Reading side-chain substitutions in a minibinder against a C40 family peptidase

The target is a C40 family peptidase from Mycobacteroides, and the sequence used here may be just one domain of the protein.

Target sequence: MRQGDCADLVRGAIWEAVGVDVGPNTDAIAQSPVLEKIIGGIESAQIPQFAQPGDILIFGGTPSTSRAHTRAGTTDRYLVGTEHTGIYIGGGMMLNTPAPGAQVRTDNAAAAGRTTEILRIKP

The site combines a helical patch, several strands and the loops beside them. Facing it is a helical minibinder of 79 residues.

Starting binder sequence: MPHYRTLFVINKLVGREFARLYVRRHPDSDDGFDREGRRYFEENQAQMGLPLDPEYWAAFAQAARAALRYYMEEARRAR

Predicted structure:
């Protein structure tokens, strides 16, 4: 899957809803100043504990190559890279584009088995 | 806060997805479209913990009907 396809869904939805541009790719969205980080570095199974419908989910799962940043072996988890994004719609489910050329669909975000970050549009 | 406008847009997107799924199963007929669409909408509202708000339904239904025409034409051309 191309990172831009899933990011395009989130970017377009937020633009339509509130008229702000969260960015062109998953890394930009994760760093967007218009979004507040609700929680980071969680397992995807924990999404229903913290997310509410309309939240942006950012998935990673590969260690960061950042030279300044490492948290191996702790309970204090955080997202170290971004690979996918979607919009949470409750019940563990999200709207996303799961593959290149794929249409928007709902998928089970909580079953993704990946490290997750949850973001929300700032008031 | 996830607010009315974001949830409104989510319902439009879910409506478009419903239409895509419907045409995949029923490329030549829309006889059950409204009935199955209402059921799909109600299941999604329950999943989101939301009431059956008429404005969310309108967003879903209008987007679904607009997408139905597009996907049926696409399916015709692919034959």

The target's helical patch includes L9, A13, E16, A17 and V18. Its strands contribute G54, I87, I89, G90, M93, L95, R105, T106 and I121, and its loops add Q52, P53, G91, Q103 and V104. The starting binder lays its first helix across this surface, while its second helix reaches the region around target I89 and its third meets target Q103.

Every complex described here is a computed model, and every binding outcome is a prediction drawn from such models, not a measurement. Each candidate is made from the running best and compared with it, beginning with the starting design.

The first candidate is Q47→E, in the binder's second helix. The glutamine lies against target G90, G91 and M93 and hydrogen-bonds to the backbone of I89, while its own backbone bonds to that of G91. The candidate is predicted to bind more weakly, and its placement on the target is uncertain. Glutamate has nearly the same shape as glutamine, so the likely trouble is its negative charge, which is poorly suited to backbone carbonyls and nonpolar side chains.

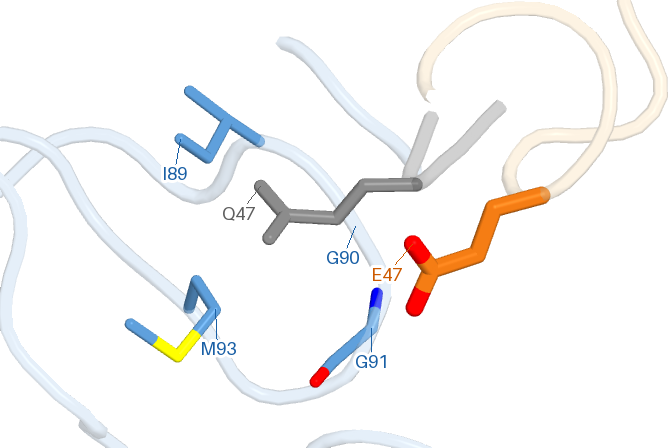
Binder Q47→E, with the old side chain in gray, the new one in orange, and target I89, G90, G91 and M93 in blue. The close-ups each come from a single predicted structure, whose polar contacts are dashed; the text counts only contacts that most of the models share.

M1→R changes the loop residue at the binder's amino terminus, where methionine only grazes target Q52, R120 and I121. Predicted binding is about the same, so the starting design stays. The arginine finds no lasting partner on the target, and binder Q47 loses its packing against target M93. A chain end is often mobile, which may explain why such different side chains serve equally here.

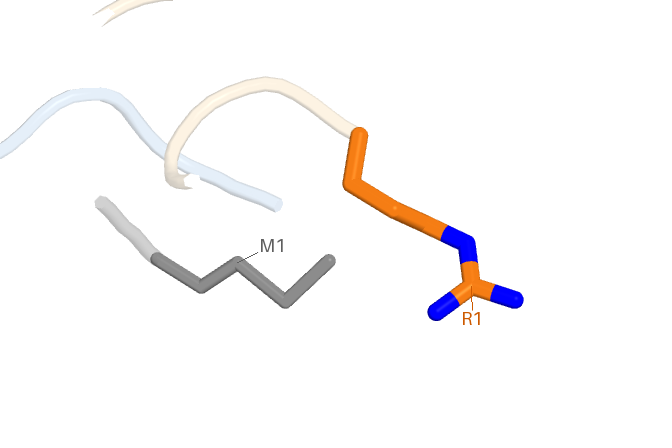
Binder M1→R, with the old binder laid onto the new pose and no target residue near enough to draw.

In M48→I, the substitution falls on a second-helix methionine that rests against target P53 and I89. This candidate comes out behind in the prediction, and the model offers no reliable arrangement of the complex. Both residues are hydrophobic, so shape is the more probable cause: the shorter, branched isoleucine may not fit where a long, flexible methionine does.

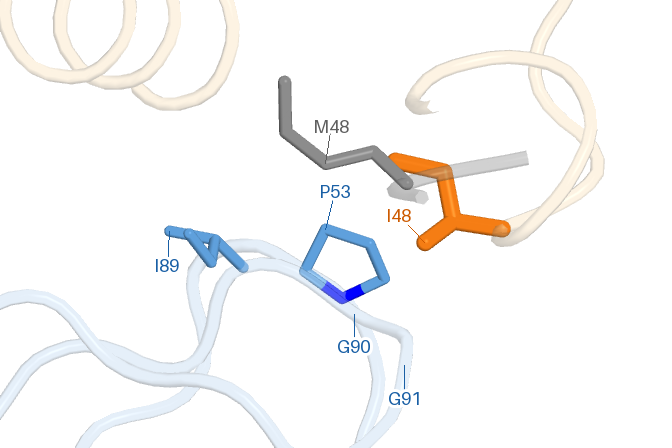
Binder M48→I beside target P53, I89, G90 and G91.

E17→H alters the first helix, where binder E17 packs against target R105 and T106 and hydrogen-bonds to both the side chain and the backbone of T106. Predicted affinity decreases sharply. The variant cannot be placed with confidence, so any explanation rests on the old contacts. A carboxylate can accept hydrogen bonds through both oxygens and complements a nearby arginine, and a mostly neutral histidine ring probably cannot reproduce that arrangement.

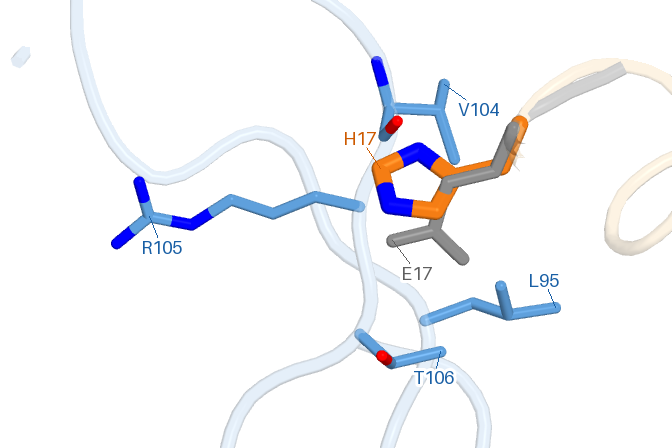
Binder E17→H, with the variant laid onto the earlier design's pose, near target L95, V104, R105 and T106.

Next comes L7→G, at a first-helix leucine in contact with target P53. Predicted binding is weaker, and no dependable pose emerges. Glycine removes the nonpolar surface that meets the proline ring, and it also tends to destabilize helices. Either effect could account for the loss.

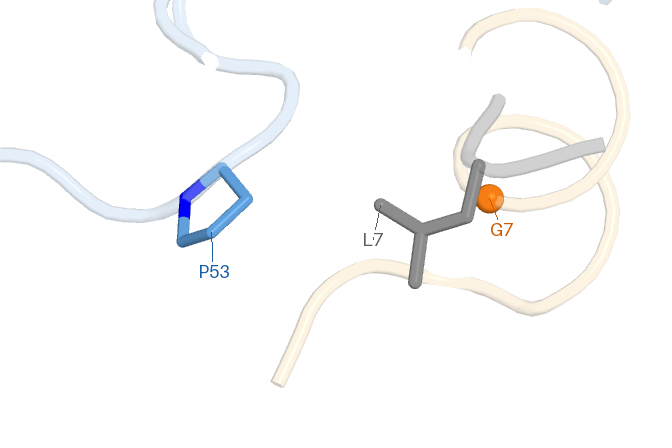
Binder L7→G next to target P53.

V9→I adds a methylene group to a binder valine that sits against A13, E16 and A17 of the target's helical patch. The candidate scores far below the running best in predicted binding, with its position on the target unresolved. One reasonable inference is that the helices approach so closely here that even a slightly larger side chain has no room.

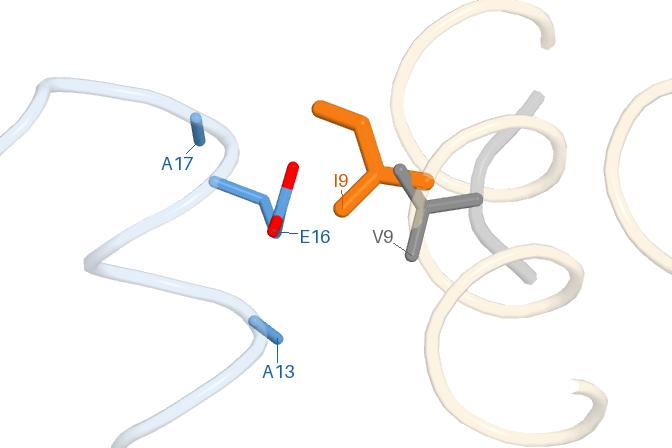
Binder V9→I facing target A13, E16 and A17.

M48→L returns to the binder methionine that touches target P53 and I89. It is predicted to bind more weakly, and the modelled complex is too uncertain to give new contacts. Leucine suits a helix well and branches farther from the backbone than isoleucine, yet both fall short. Together they suggest that this position benefits from the reach and flexibility of methionine.

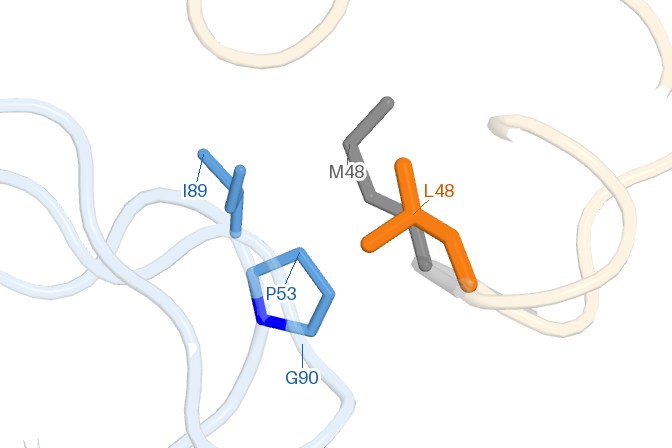
Binder M48→L with target P53, I89 and G90.

R24→A lies toward the end of the first helix, where the arginine has no steady contact with the target. This candidate comes out ahead in the prediction and becomes the running best. The alanine does not engage the target either, although binder H3, far along the same helix, gains a hydrogen bond to the backbone of target P53. Local contacts do not explain the gain. Alanine may favor the binder's fold, or removing a positive charge may ease repulsion in an arginine-rich stretch.

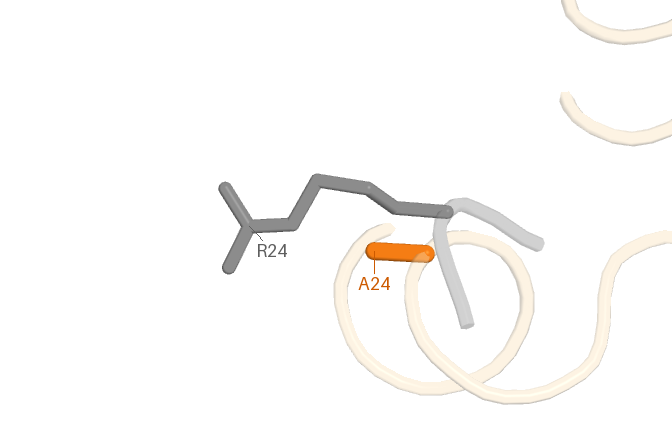
Binder R24→A, with no target residue close enough to be shown.

With A24 carried forward, E17→Q swaps an acid for its amide at the binder residue that lies against target R105 and hydrogen-bonds to T106. Predicted binding is much weaker. The glutamine merely brushes target A102 and V104, and the bonds to T106 are gone. Since histidine and the similarly sized glutamine both fare so poorly, the charged carboxylate itself appears to be what this spot requires.

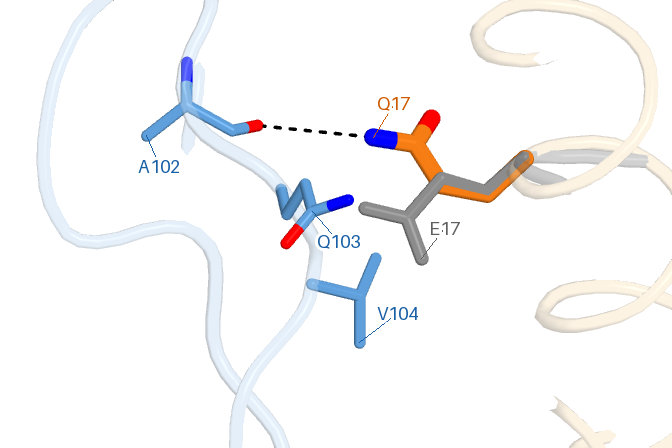
Binder E17→Q, with the old binder laid onto the new pose, near target A102, Q103 and V104.

Y40→F removes the hydroxyl from a second-helix tyrosine that makes no persistent contact with the target. Predicted affinity decreases greatly, and the model no longer settles on a trustworthy pose. Interface contacts offer no explanation. The hydroxyl might help hold the binder's helices in position, a reminder that a residue without a target partner is not necessarily free to change.

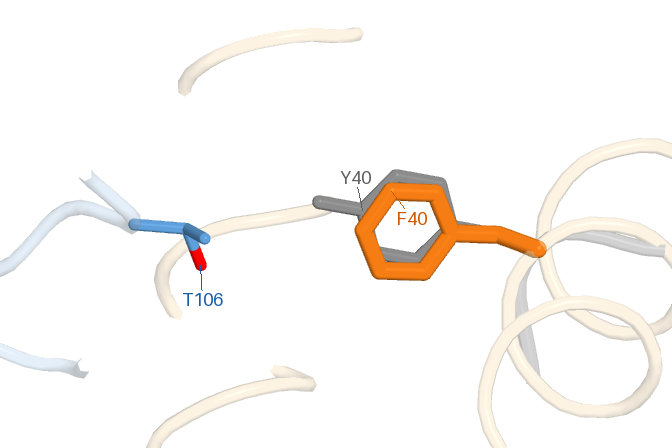
Binder Y40→F and target T106, with the variant laid onto the earlier design's pose.

One helical turn along, N44→I replaces an asparagine that lightly touches target I89. The candidate is predicted to bind more tightly and takes over as the running best. The isoleucine has no stable target contact of its own, while the hydrogen bond from binder Y71 to target Q103, seen in the starting design, reappears. The benefit may be indirect, with a nonpolar residue improving packing within the binder, but the contacts leave the cause open.

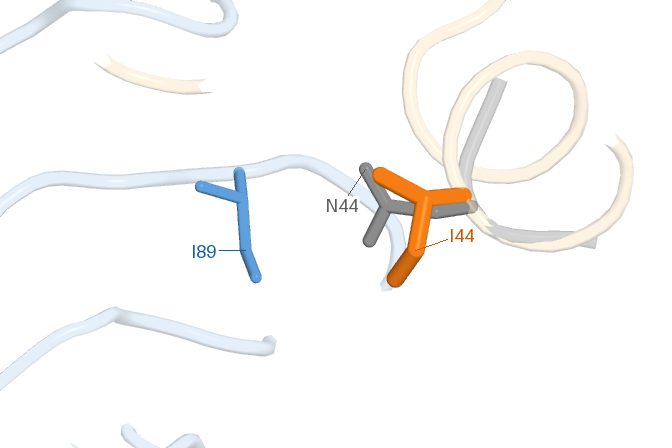
Binder N44→I alongside target I89.

T6→M is made on the design carrying R24→A/N44→I. The threonine, in the first helix, packs against target G54. Predicted affinity increases, and this substitution is kept too. The methionine reaches target A13, A17, I87 and I121, and binder P2 gains packing against target V18 and I121. A longer, nonpolar side chain seems to fill a hydrophobic space between the target's helix and strands that the small, polar threonine leaves open.

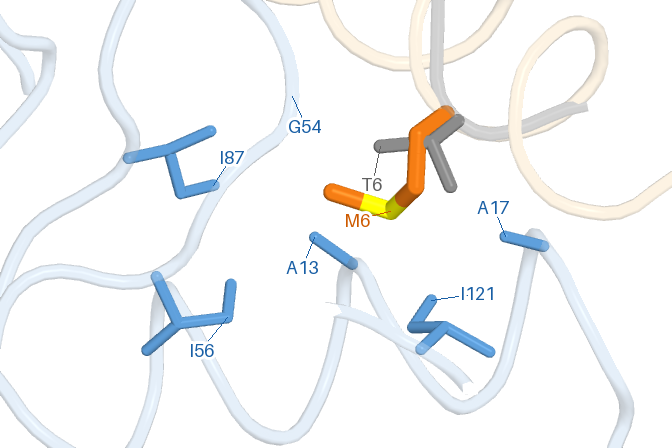
Binder T6→M among target A13, A17, G54, I56, I87 and I121.

I10→F puts an aromatic ring where binder I10 nestles against target I87, I89 and L95. It comes out far behind in the prediction and yields no convincing bound structure. Isoleucine probably matches this patch closely already, so a bulky, rigid ring could push the first helix away. Whether added bulk helps depends on the space available at each position.

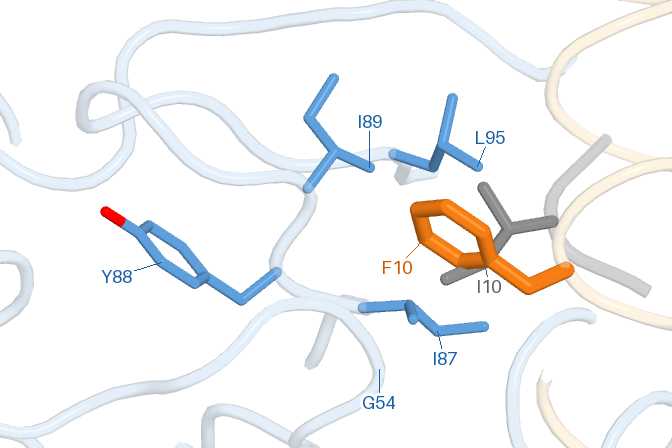
Binder I10→F against target G54, I87, Y88, I89 and L95.

Q47→I revisits the binder glutamine, which in the running best hydrogen-bonds to the backbone of target I89 and G90 and contacts G90 and M93. Predicted affinity is essentially unchanged, and the running best keeps its glutamine. The isoleucine packs against target I89 and G90, so nonpolar contact may make up for the missing hydrogen bonds. This fits the idea that charge is the problem in Q47→E, although the two substitutions are made on different backgrounds.

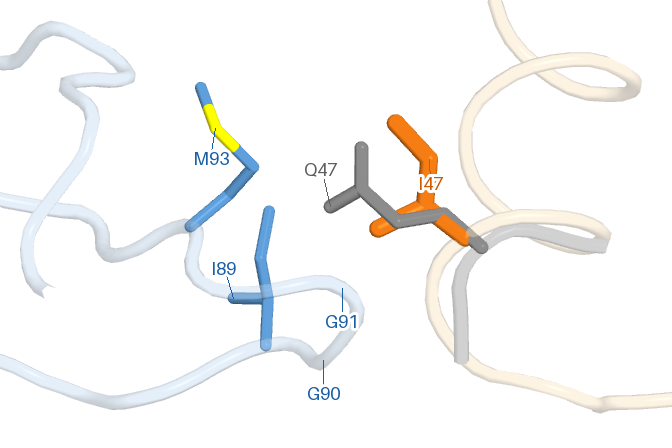
Binder Q47→I near target I89, G90, G91 and M93.

M6→L exchanges the binder methionine touching target A13, A17, I87 and I121 for a branched residue of similar size. The two designs come out about level in the prediction, and methionine stays. Leucine meets target A13, A17 and G54. Elsewhere, binder H3 loses its hydrogen bond to target Q52, and binder I10 loses its packing against target I89 and L95. Either flexible or branched nonpolar bulk of this size seems acceptable at position 6, even with these shifts in contact.

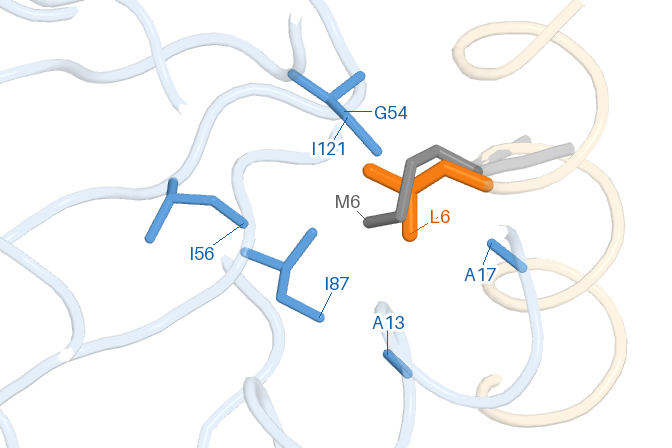
Binder M6→L surrounded by target A13, A17, G54, I56, I87 and I121.

Y71→L changes the third-helix tyrosine that hydrogen-bonds to target Q103. Predicted binding hardly differs, and the substitution is not carried forward. Leucine makes no sustained contact with the target, which suggests that the bond is worth little, perhaps because water can satisfy both partners. It also makes that bond an unlikely explanation for the gain from N44→I.

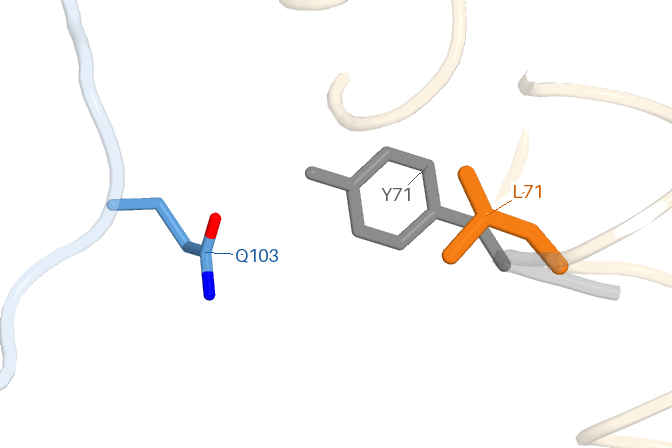
Binder Y71→L opposite target Q103.

The best design of the series is therefore T6→M/R24→A/N44→I. It scores far above the starting design in predicted binding, and its interface is modelled with confidence.

Final binder sequence: MPHYRMLFVINKLVGREFARLYVARHPDSDDGFDREGRRYFEEIQAQMGLPLDPEYWAAFAQAARAALRYYMEEARRAR

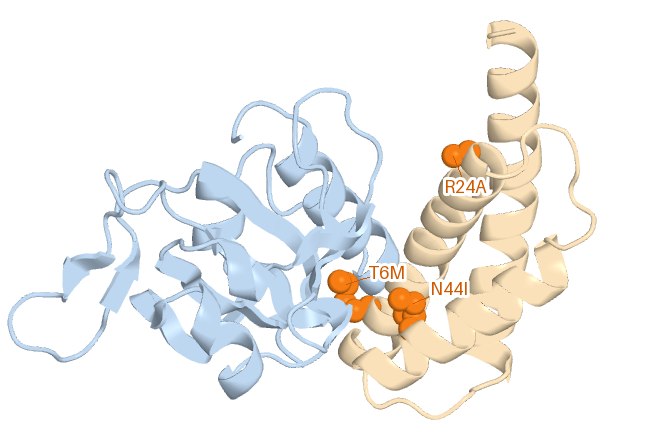
The whole final complex, with the target in pale blue, the binder in pale orange, and the side chains of T6→M/R24→A/N44→I as orange spheres.

Against this target, the predictions favor a binder whose first helix presents a closely fitted hydrophobic face. Binder position 6 does well with methionine or leucine beside target A13 and A17, and position 7 prefers leucine to glycine against target P53. Valine suits position 9 and isoleucine position 10, where the larger replacements tried are strongly disfavored. At binder position 17, the predictions call for glutamate next to target R105 and T106, with neither glutamine nor histidine an adequate stand-in. Binder K12 forms a salt bridge with target E16, and binder L13 and V14 cover target L95, but these positions are untested.

On the binder's second helix, the predictions favor methionine over leucine or isoleucine at position 48, and a neutral residue, glutamine or isoleucine, at position 47, where glutamate is best avoided. They also favor A24, Y40 and I44, although none steadily touches the target, while positions 1 and 71 tolerate the changes tried. The largest predicted penalties come from enlarging the side chain at binder position 9 or 10, giving up the carboxylate at 17, or removing the hydroxyl at 40.